Student: The target is the transcription elongation factor GreA/GreB C-terminal domain-containing protein from Cytophagales.

Target sequence: MKGEANQVLLSEEDHRLLTALTENVSAQGNQQEMTLSYEISRAKVLPNDKMPSGAVRLNSQVKVKDLDSNREMQITIVLPQFADVKQNKISVLTPMGSALIGLSEGNKIAWKMPAGIRNLEVLEVTYLGE

Starting antibody Fv, numbered sequentially along each chain: VH: EVKLLESGPGLVQPSQTLSLTCTVSGFSLTDYLVSWVRQPPGKGLEWIAAINDDGIKYYNSALKSRLSINRDTSKSQVFLKMNSLQTEDTAIYFCTRTDGGAPLLYWGPGTMVTVSS VL: DIQMTQSPPSLSASLGDKVTITCQASQDIFFELAWYQQKPGKAPRQLIRYVDTLQLGTPSRFSGSGSGRDFSFSISNVASEDIASYYCLQSGYDVTFGAGTKLEIK

The structures and binding effects are all predicted from modelled interfaces, not measured.

Is VL Y50V + G92N tolerated? VL Tyr50 lies against target Asp68 and Ser69, and the backbones of VL Tyr50 and Gly92 hydrogen-bond to target Arg71 and Arg118, respectively.

Tutor: Yes, with predicted affinity about unchanged. VL Val50 gives up only Asp68, and VL Asn92 still bonds to Arg118, so the essentials seem preserved. The starting sequence remains the parent.

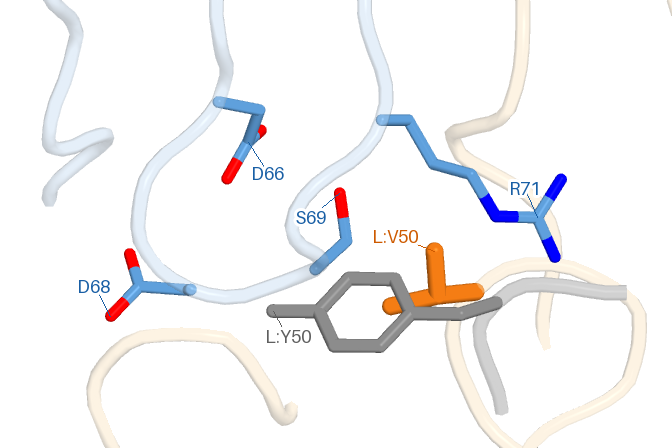
VL Y50V near target Asp68, Ser69 and Arg71, with the old side chain gray, the new one orange and target residues blue. In every panel, a dashed line is a polar contact in that particular model; the text counts only contacts that most of the models share.

Student: Does VH D53Q + Y58F + G101T help or harm? VH Asp53 salt-bridges target Lys112, VH Tyr58 bonds to that lysine's backbone and rests on Met113 and Pro114, and VH Gly101 has no stable partner.

Tutor: It harms predicted binding. The mutant cannot be placed reliably on the target, so there are no contacts to explain why.

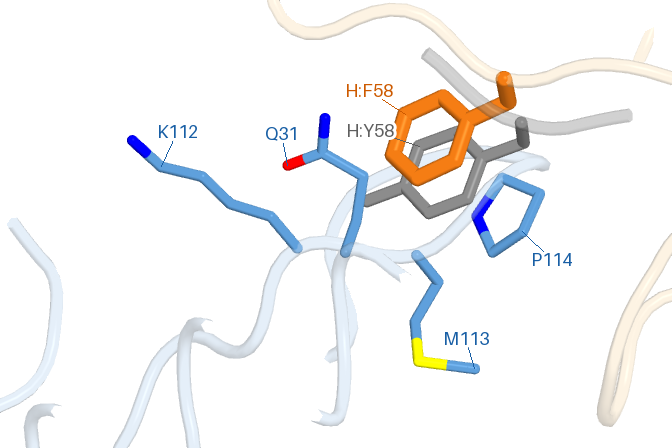
VH Y58F with target Lys112, Met113 and Pro114.

Student: What would you expect from VH Y58F + VL E32Y? VH Tyr58 is as before, and VL Glu32 salt-bridges target Arg118 but sits near the like-charged Asp66.

Tutor: Much stronger predicted binding, making this the parent sequence. VH Phe58 loses the hydrogen bond but keeps its packing. VL Tyr32 bonds to target Asp66 and packs against Met73 and Arg118. Replacing repulsion with a hydrogen bond may help, though neither substitution is tested alone.

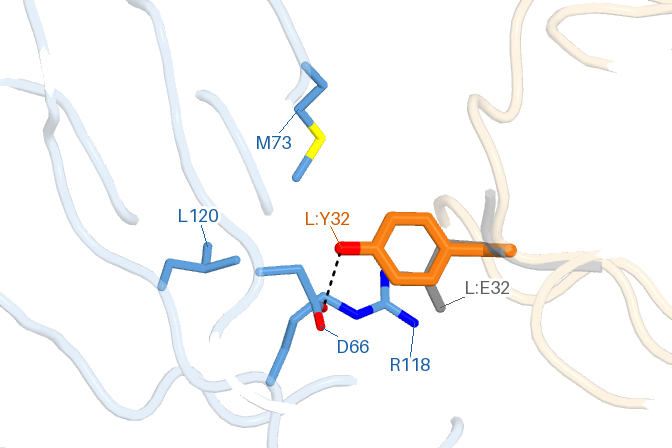
VL E32Y with target Asp66, Met73 and Arg118.

Student: Is binding enhanced by VH D54G + VL D94R? VH Asp54 salt-bridges target Lys112, while VL Asp94 only grazes Pro114.

Tutor: No, it is predicted to diminish. VL Arg94 gains nothing, VL Val95 slips off Pro114, and glycine has no charge to offer Lys112. The missing salt bridge is a likely cause.

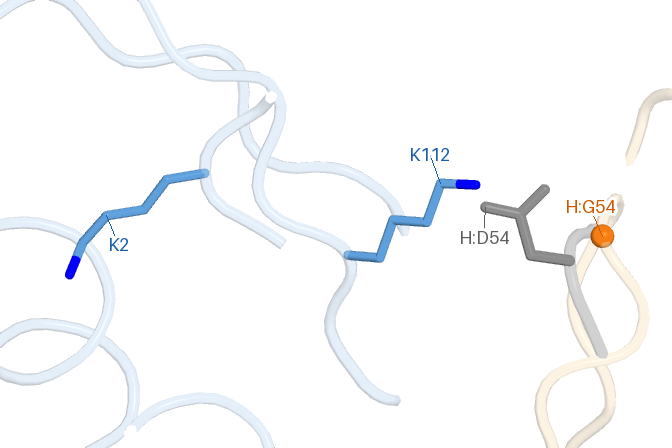
VH D54G with target Lys2 and Lys112.

Student: Up, down or flat after VL F30M + Y32L + V95I? VL Phe30 covers target Met73 and Ile75, VL Tyr32 engages Asp66, Met73 and Arg118, and VL Val95 meets Pro114 and Ala115.

Tutor: Far down, in the prediction. VL Met30 trades Ile75 for Met96, VL Leu32 keeps only Arg118, and VL Ile95 only Ala115. These hydrophobic replacements probably fit the surface less well, and leucine cannot hydrogen-bond through its side chain.

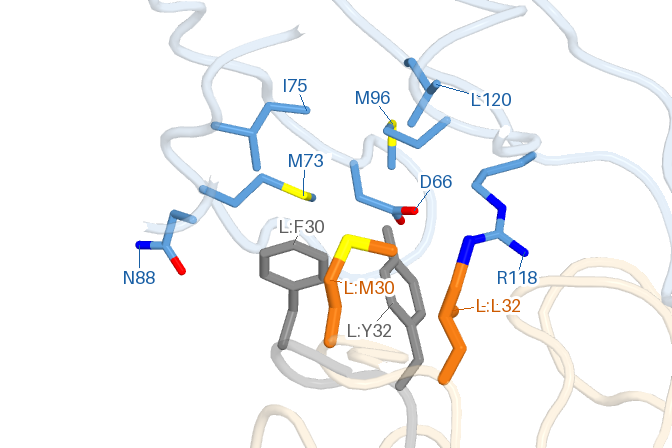
VL Y32L + F30M with target Asp66, Met73, Ile75, Met96 and Arg118.

Student: Is VH K57R + VL F31Y tolerated? VH Lys57 brushes target Gln31, and VL Phe31 sits against Asp66, Arg71 and Met73.

Tutor: No, predicted affinity falls. VL Tyr31 keeps the same neighbours and VH Arg57 adds a backbone hydrogen bond to Gln31, so the contacts leave the loss unexplained.

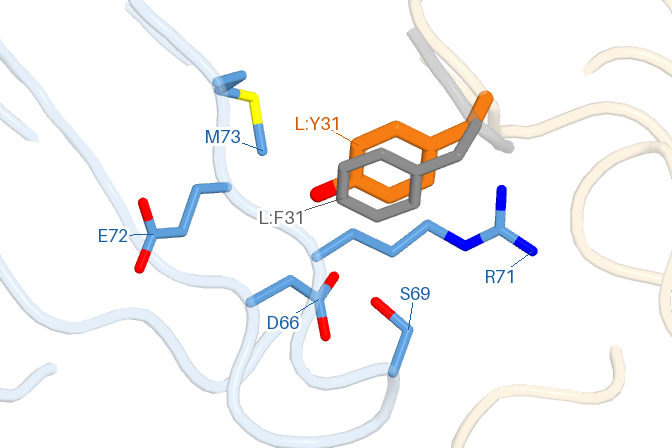
VL F31Y with target Asp66, Arg71 and Met73.

Student: Tell me whether VL G92S + D94S helps or harms. VL Gly92 now just skims target Met113 and Arg118, and VL Asp94 skims Pro114.

Tutor: Neither, by the prediction. VL Ser92 makes a backbone hydrogen bond to Arg118, and VL Ser94 stays peripheral. Both positions seem to have room for a small polar residue.

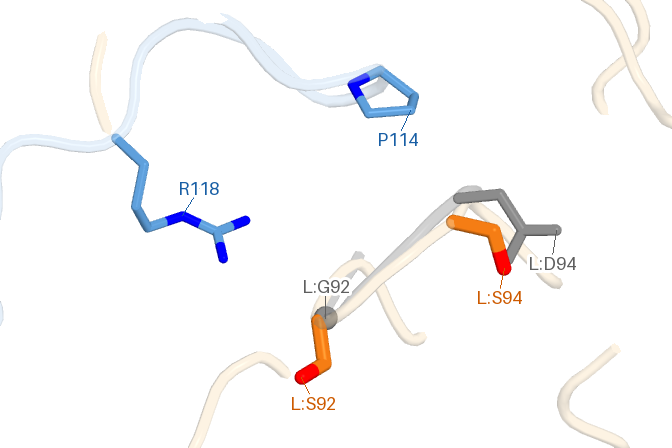
VL G92S + D94S with target Pro114 and Arg118.

Student: What should VL F31Y + Y93M do? VL Phe31 again meets target Asp66, Arg71 and Met73, while VL Tyr93 lightly touches Ile90, Met113 and Pro114.

Tutor: Probably weaken binding. Yet VL Tyr31 adds Glu72 and a bond to the Arg71 backbone, and VL Met93 reaches Thr94. Both mutants carrying F31Y fare worse, which casts suspicion on the hydroxyl, perhaps because it is costly to strip of water.

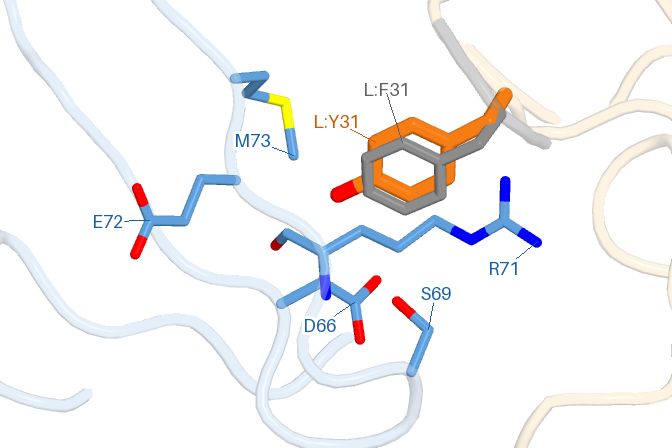
VL F31Y with target Arg71, Glu72 and Met73.

Student: Does VH D53N + VL Y50R + Y93K enhance binding? VH Asp53 now only grazes target Ile117, VL Tyr50 contacts Ser69 and Arg71, and VL Tyr93 is marginal.

Tutor: No, predicted binding is diminished. VL Arg50 salt-bridges target Asp66 and Asp68, VL Lys93 meets Pro95, and VH Asn53 has no lasting contact. But VL Arg50 lacks the backbone bond to Arg71, and VL Tyr32 leaves Met73, which may outweigh the new charge pairs.

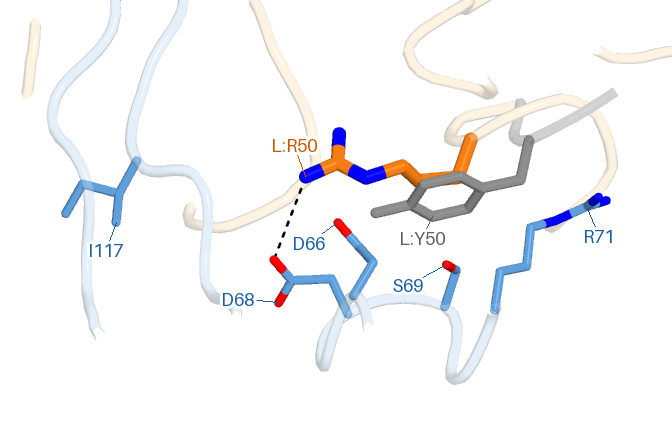
VL Y50R with target Asp66, Asp68, Ser69 and Arg71.

Student: Up, down or flat with VH T98S + VL R49K? VH Thr98 is at the fringe of target Ala115 and Gly116, and framework VL Arg49 makes no steady contact.

Tutor: Predicted flat. VH Ser98 bonds to the Ala115 backbone, and VL Lys49 stays uninvolved. Both are conservative changes that probably disturb little.

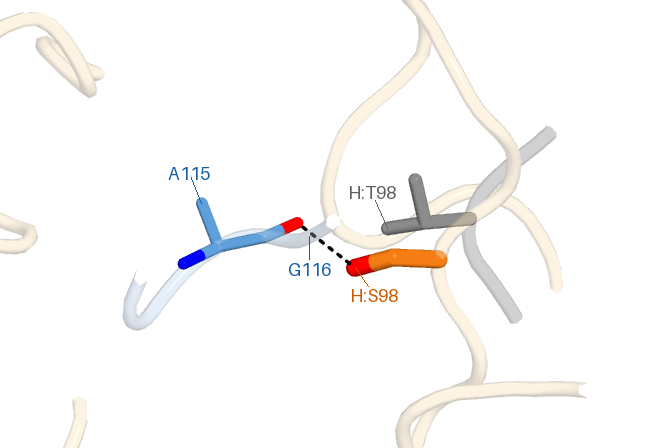
VH T98S with target Ala115 and Gly116.

Student: Is VL Y32R + S91E tolerated? VL Tyr32 spans target Asp66, Met73 and Arg118, and VL Ser91 bonds to Arg118 through its backbone.

Tutor: No, the prediction is a loss of affinity. VL Glu91 keeps that bond and adds Ala115. VL Arg32 salt-bridges Asp66 and Asp68 but crowds the positive Arg118, while VL Phe31 loses Asp66 and Met73. Repulsion and poorer packing may both contribute.

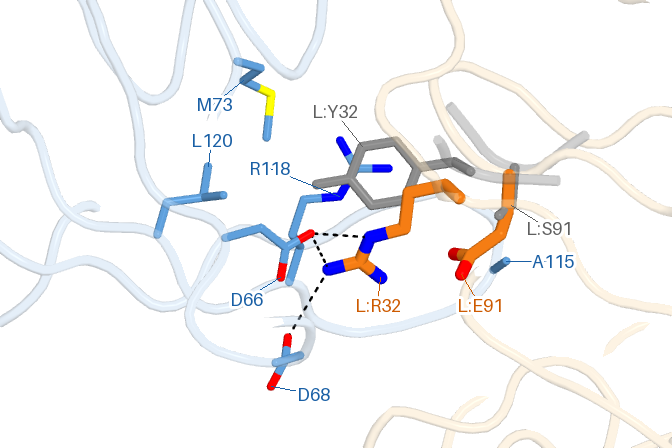
VL Y32R + S91E with target Asp66, Asp68, Ala115 and Arg118.

Student: Does VH T98I + VL Q27W help or harm? VH Thr98 skims target Ala115 and Gly116, and VL Gln27 rests on Val85.

Tutor: Neither, according to the prediction. VH Ile98 stays marginal. VL Trp27 spreads over target Ala83, Asp84 and Val85, but VL Asp28 loses its bond to Asn88, possibly cancelling any gain.

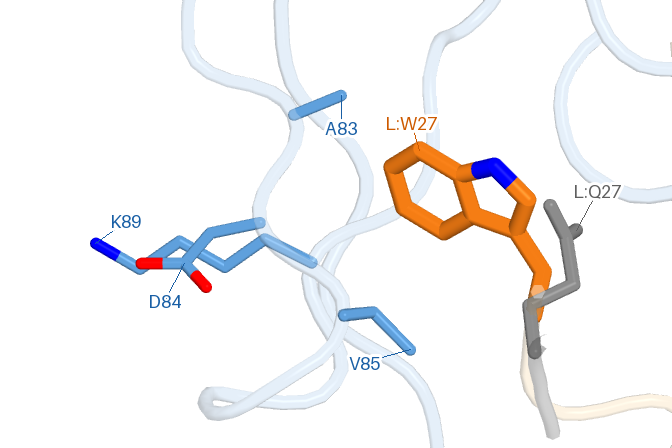
VL Q27W with target Ala83, Asp84 and Val85.

Student: What do you expect of VH F58Y + VL D52N + Y93V? VH Phe58 covers target Met113 and Pro114, VL Asp52 salt-bridges Arg71, and VL Tyr93 makes only glancing contacts.

Tutor: Probably no change in binding. VH Tyr58 keeps its packing and adds Gln31, VL Asn52 hydrogen-bonds to Arg71, and VL Val93 meets Pro95. Either ring seems to serve at VH 58, hinting that VL E32Y drove the earlier gain.

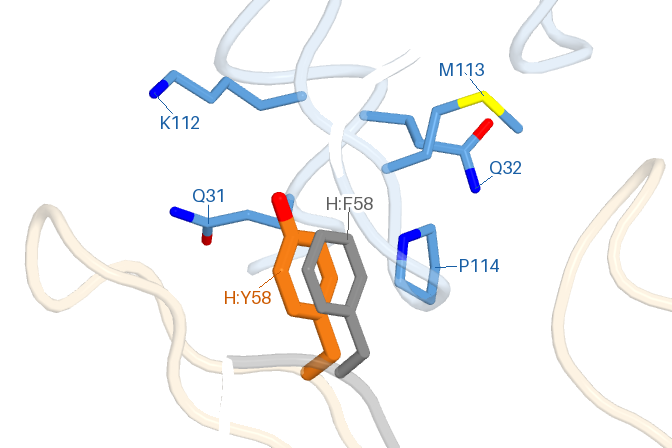
VH F58Y with target Gln31, Met113 and Pro114.

Student: Is binding enhanced by VL D28L + Y32D + V51E? VL Asp28 bonds to target Asn88, VL Tyr32 engages Asp66, Met73 and Arg118, and VL Val51 hardly reaches Arg71.

Tutor: Yes, it is predicted to be enhanced, and this becomes the parent sequence. VL Leu28 packs against target Val85, VL Glu51 salt-bridges Arg71, and VL Asp32 salt-bridges Arg118. An acid is back beside Asp66, so either that repulsion is modest or the other changes compensate.

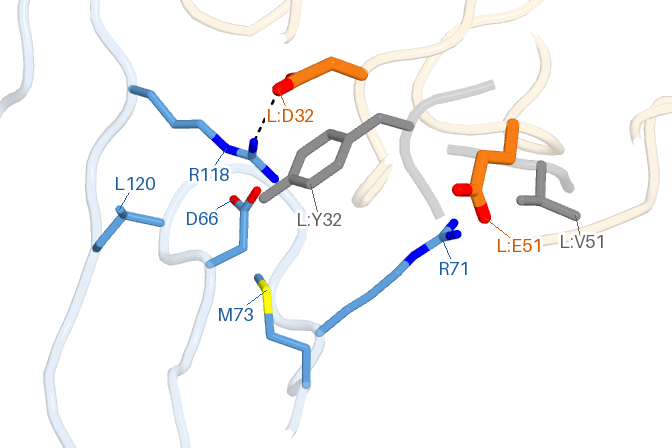
VL Y32D + V51E with target Asp66, Arg71 and Arg118.

Student: Up, down or flat after VH D54E + L104F + VL L28D? VH Asp54 pairs with target Lys112, VH Leu104 brushes Ala115, and VL Leu28 lies on Val85.

Tutor: Sharply down, as predicted from the model. VH Glu54 keeps the salt bridge, but VH Phe104 has no stable contact and VL Asp28 only grazes Val85 and Asn88. VH Leu33 and Thr98 also lose their packing with Ala115. Looser hydrophobic contact at both sites may be responsible.

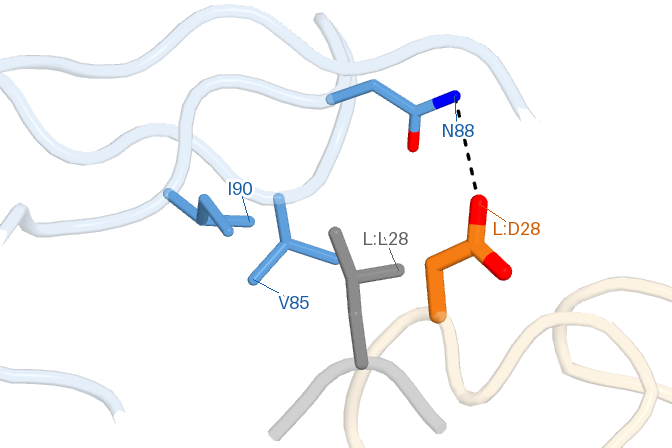
VL L28D with target Val85 and Asn88.

Student: Which design is best overall, and what does this target want?

Tutor: The best carries VH Y58F and VL D28L + E32D + V51E. Its modelled interface is confident, and its predicted binding is far better than at the start.

Final sequence: VH: EVKLLESGPGLVQPSQTLSLTCTVSGFSLTDYLVSWVRQPPGKGLEWIAAINDDGIKFYNSALKSRLSINRDTSKSQVFLKMNSLQTEDTAIYFCTRTDGGAPLLYWGPGTMVTVSS VL: DIQMTQSPPSLSASLGDKVTITCQASQLIFFDLAWYQQKPGKAPRQLIRYEDTLQLGTPSRFSGSGSGRDFSFSISNVASEDIASYYCLQSGYDVTFGAGTKLEIK

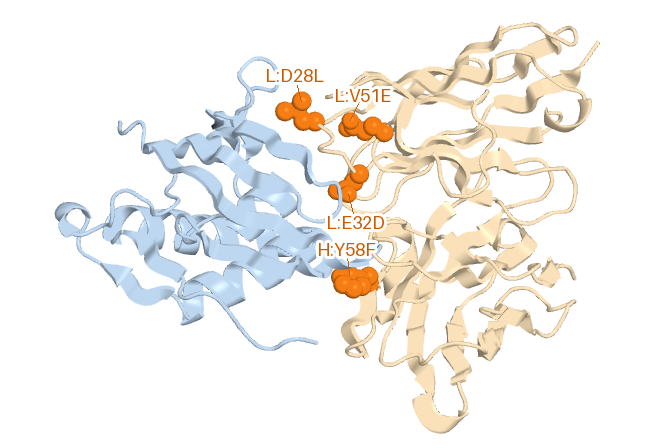
The final complex, with the target pale blue, the binder pale orange and side chains that differ from the start as orange spheres.

Tutor: The predictions favor acids facing the target's basic residues: VH Asp54 at Lys112, VL Asp32 at Arg118, and VL Glu51 and Asp52 at Arg71. Tyrosine also suits VL 32, and asparagine appears acceptable at VL 52.

They also favor close hydrophobic packing. That means VL Phe30 and Phe31 around target Met73, VL Leu28 on Val85, and an aromatic VH 58, VH Trp47 and VL Val95 along the stretch from Met113 to Ala115. VL 27, VL 92 and VH 98 look permissive.

Avoid glycine at VH 54, tyrosine at VL 31, leucine at VL 32, and arginine at VL 32 or 50, even though it pairs with target Asp66 and Asp68. Every mutant combines substitutions, so each of these preferences remains an inference.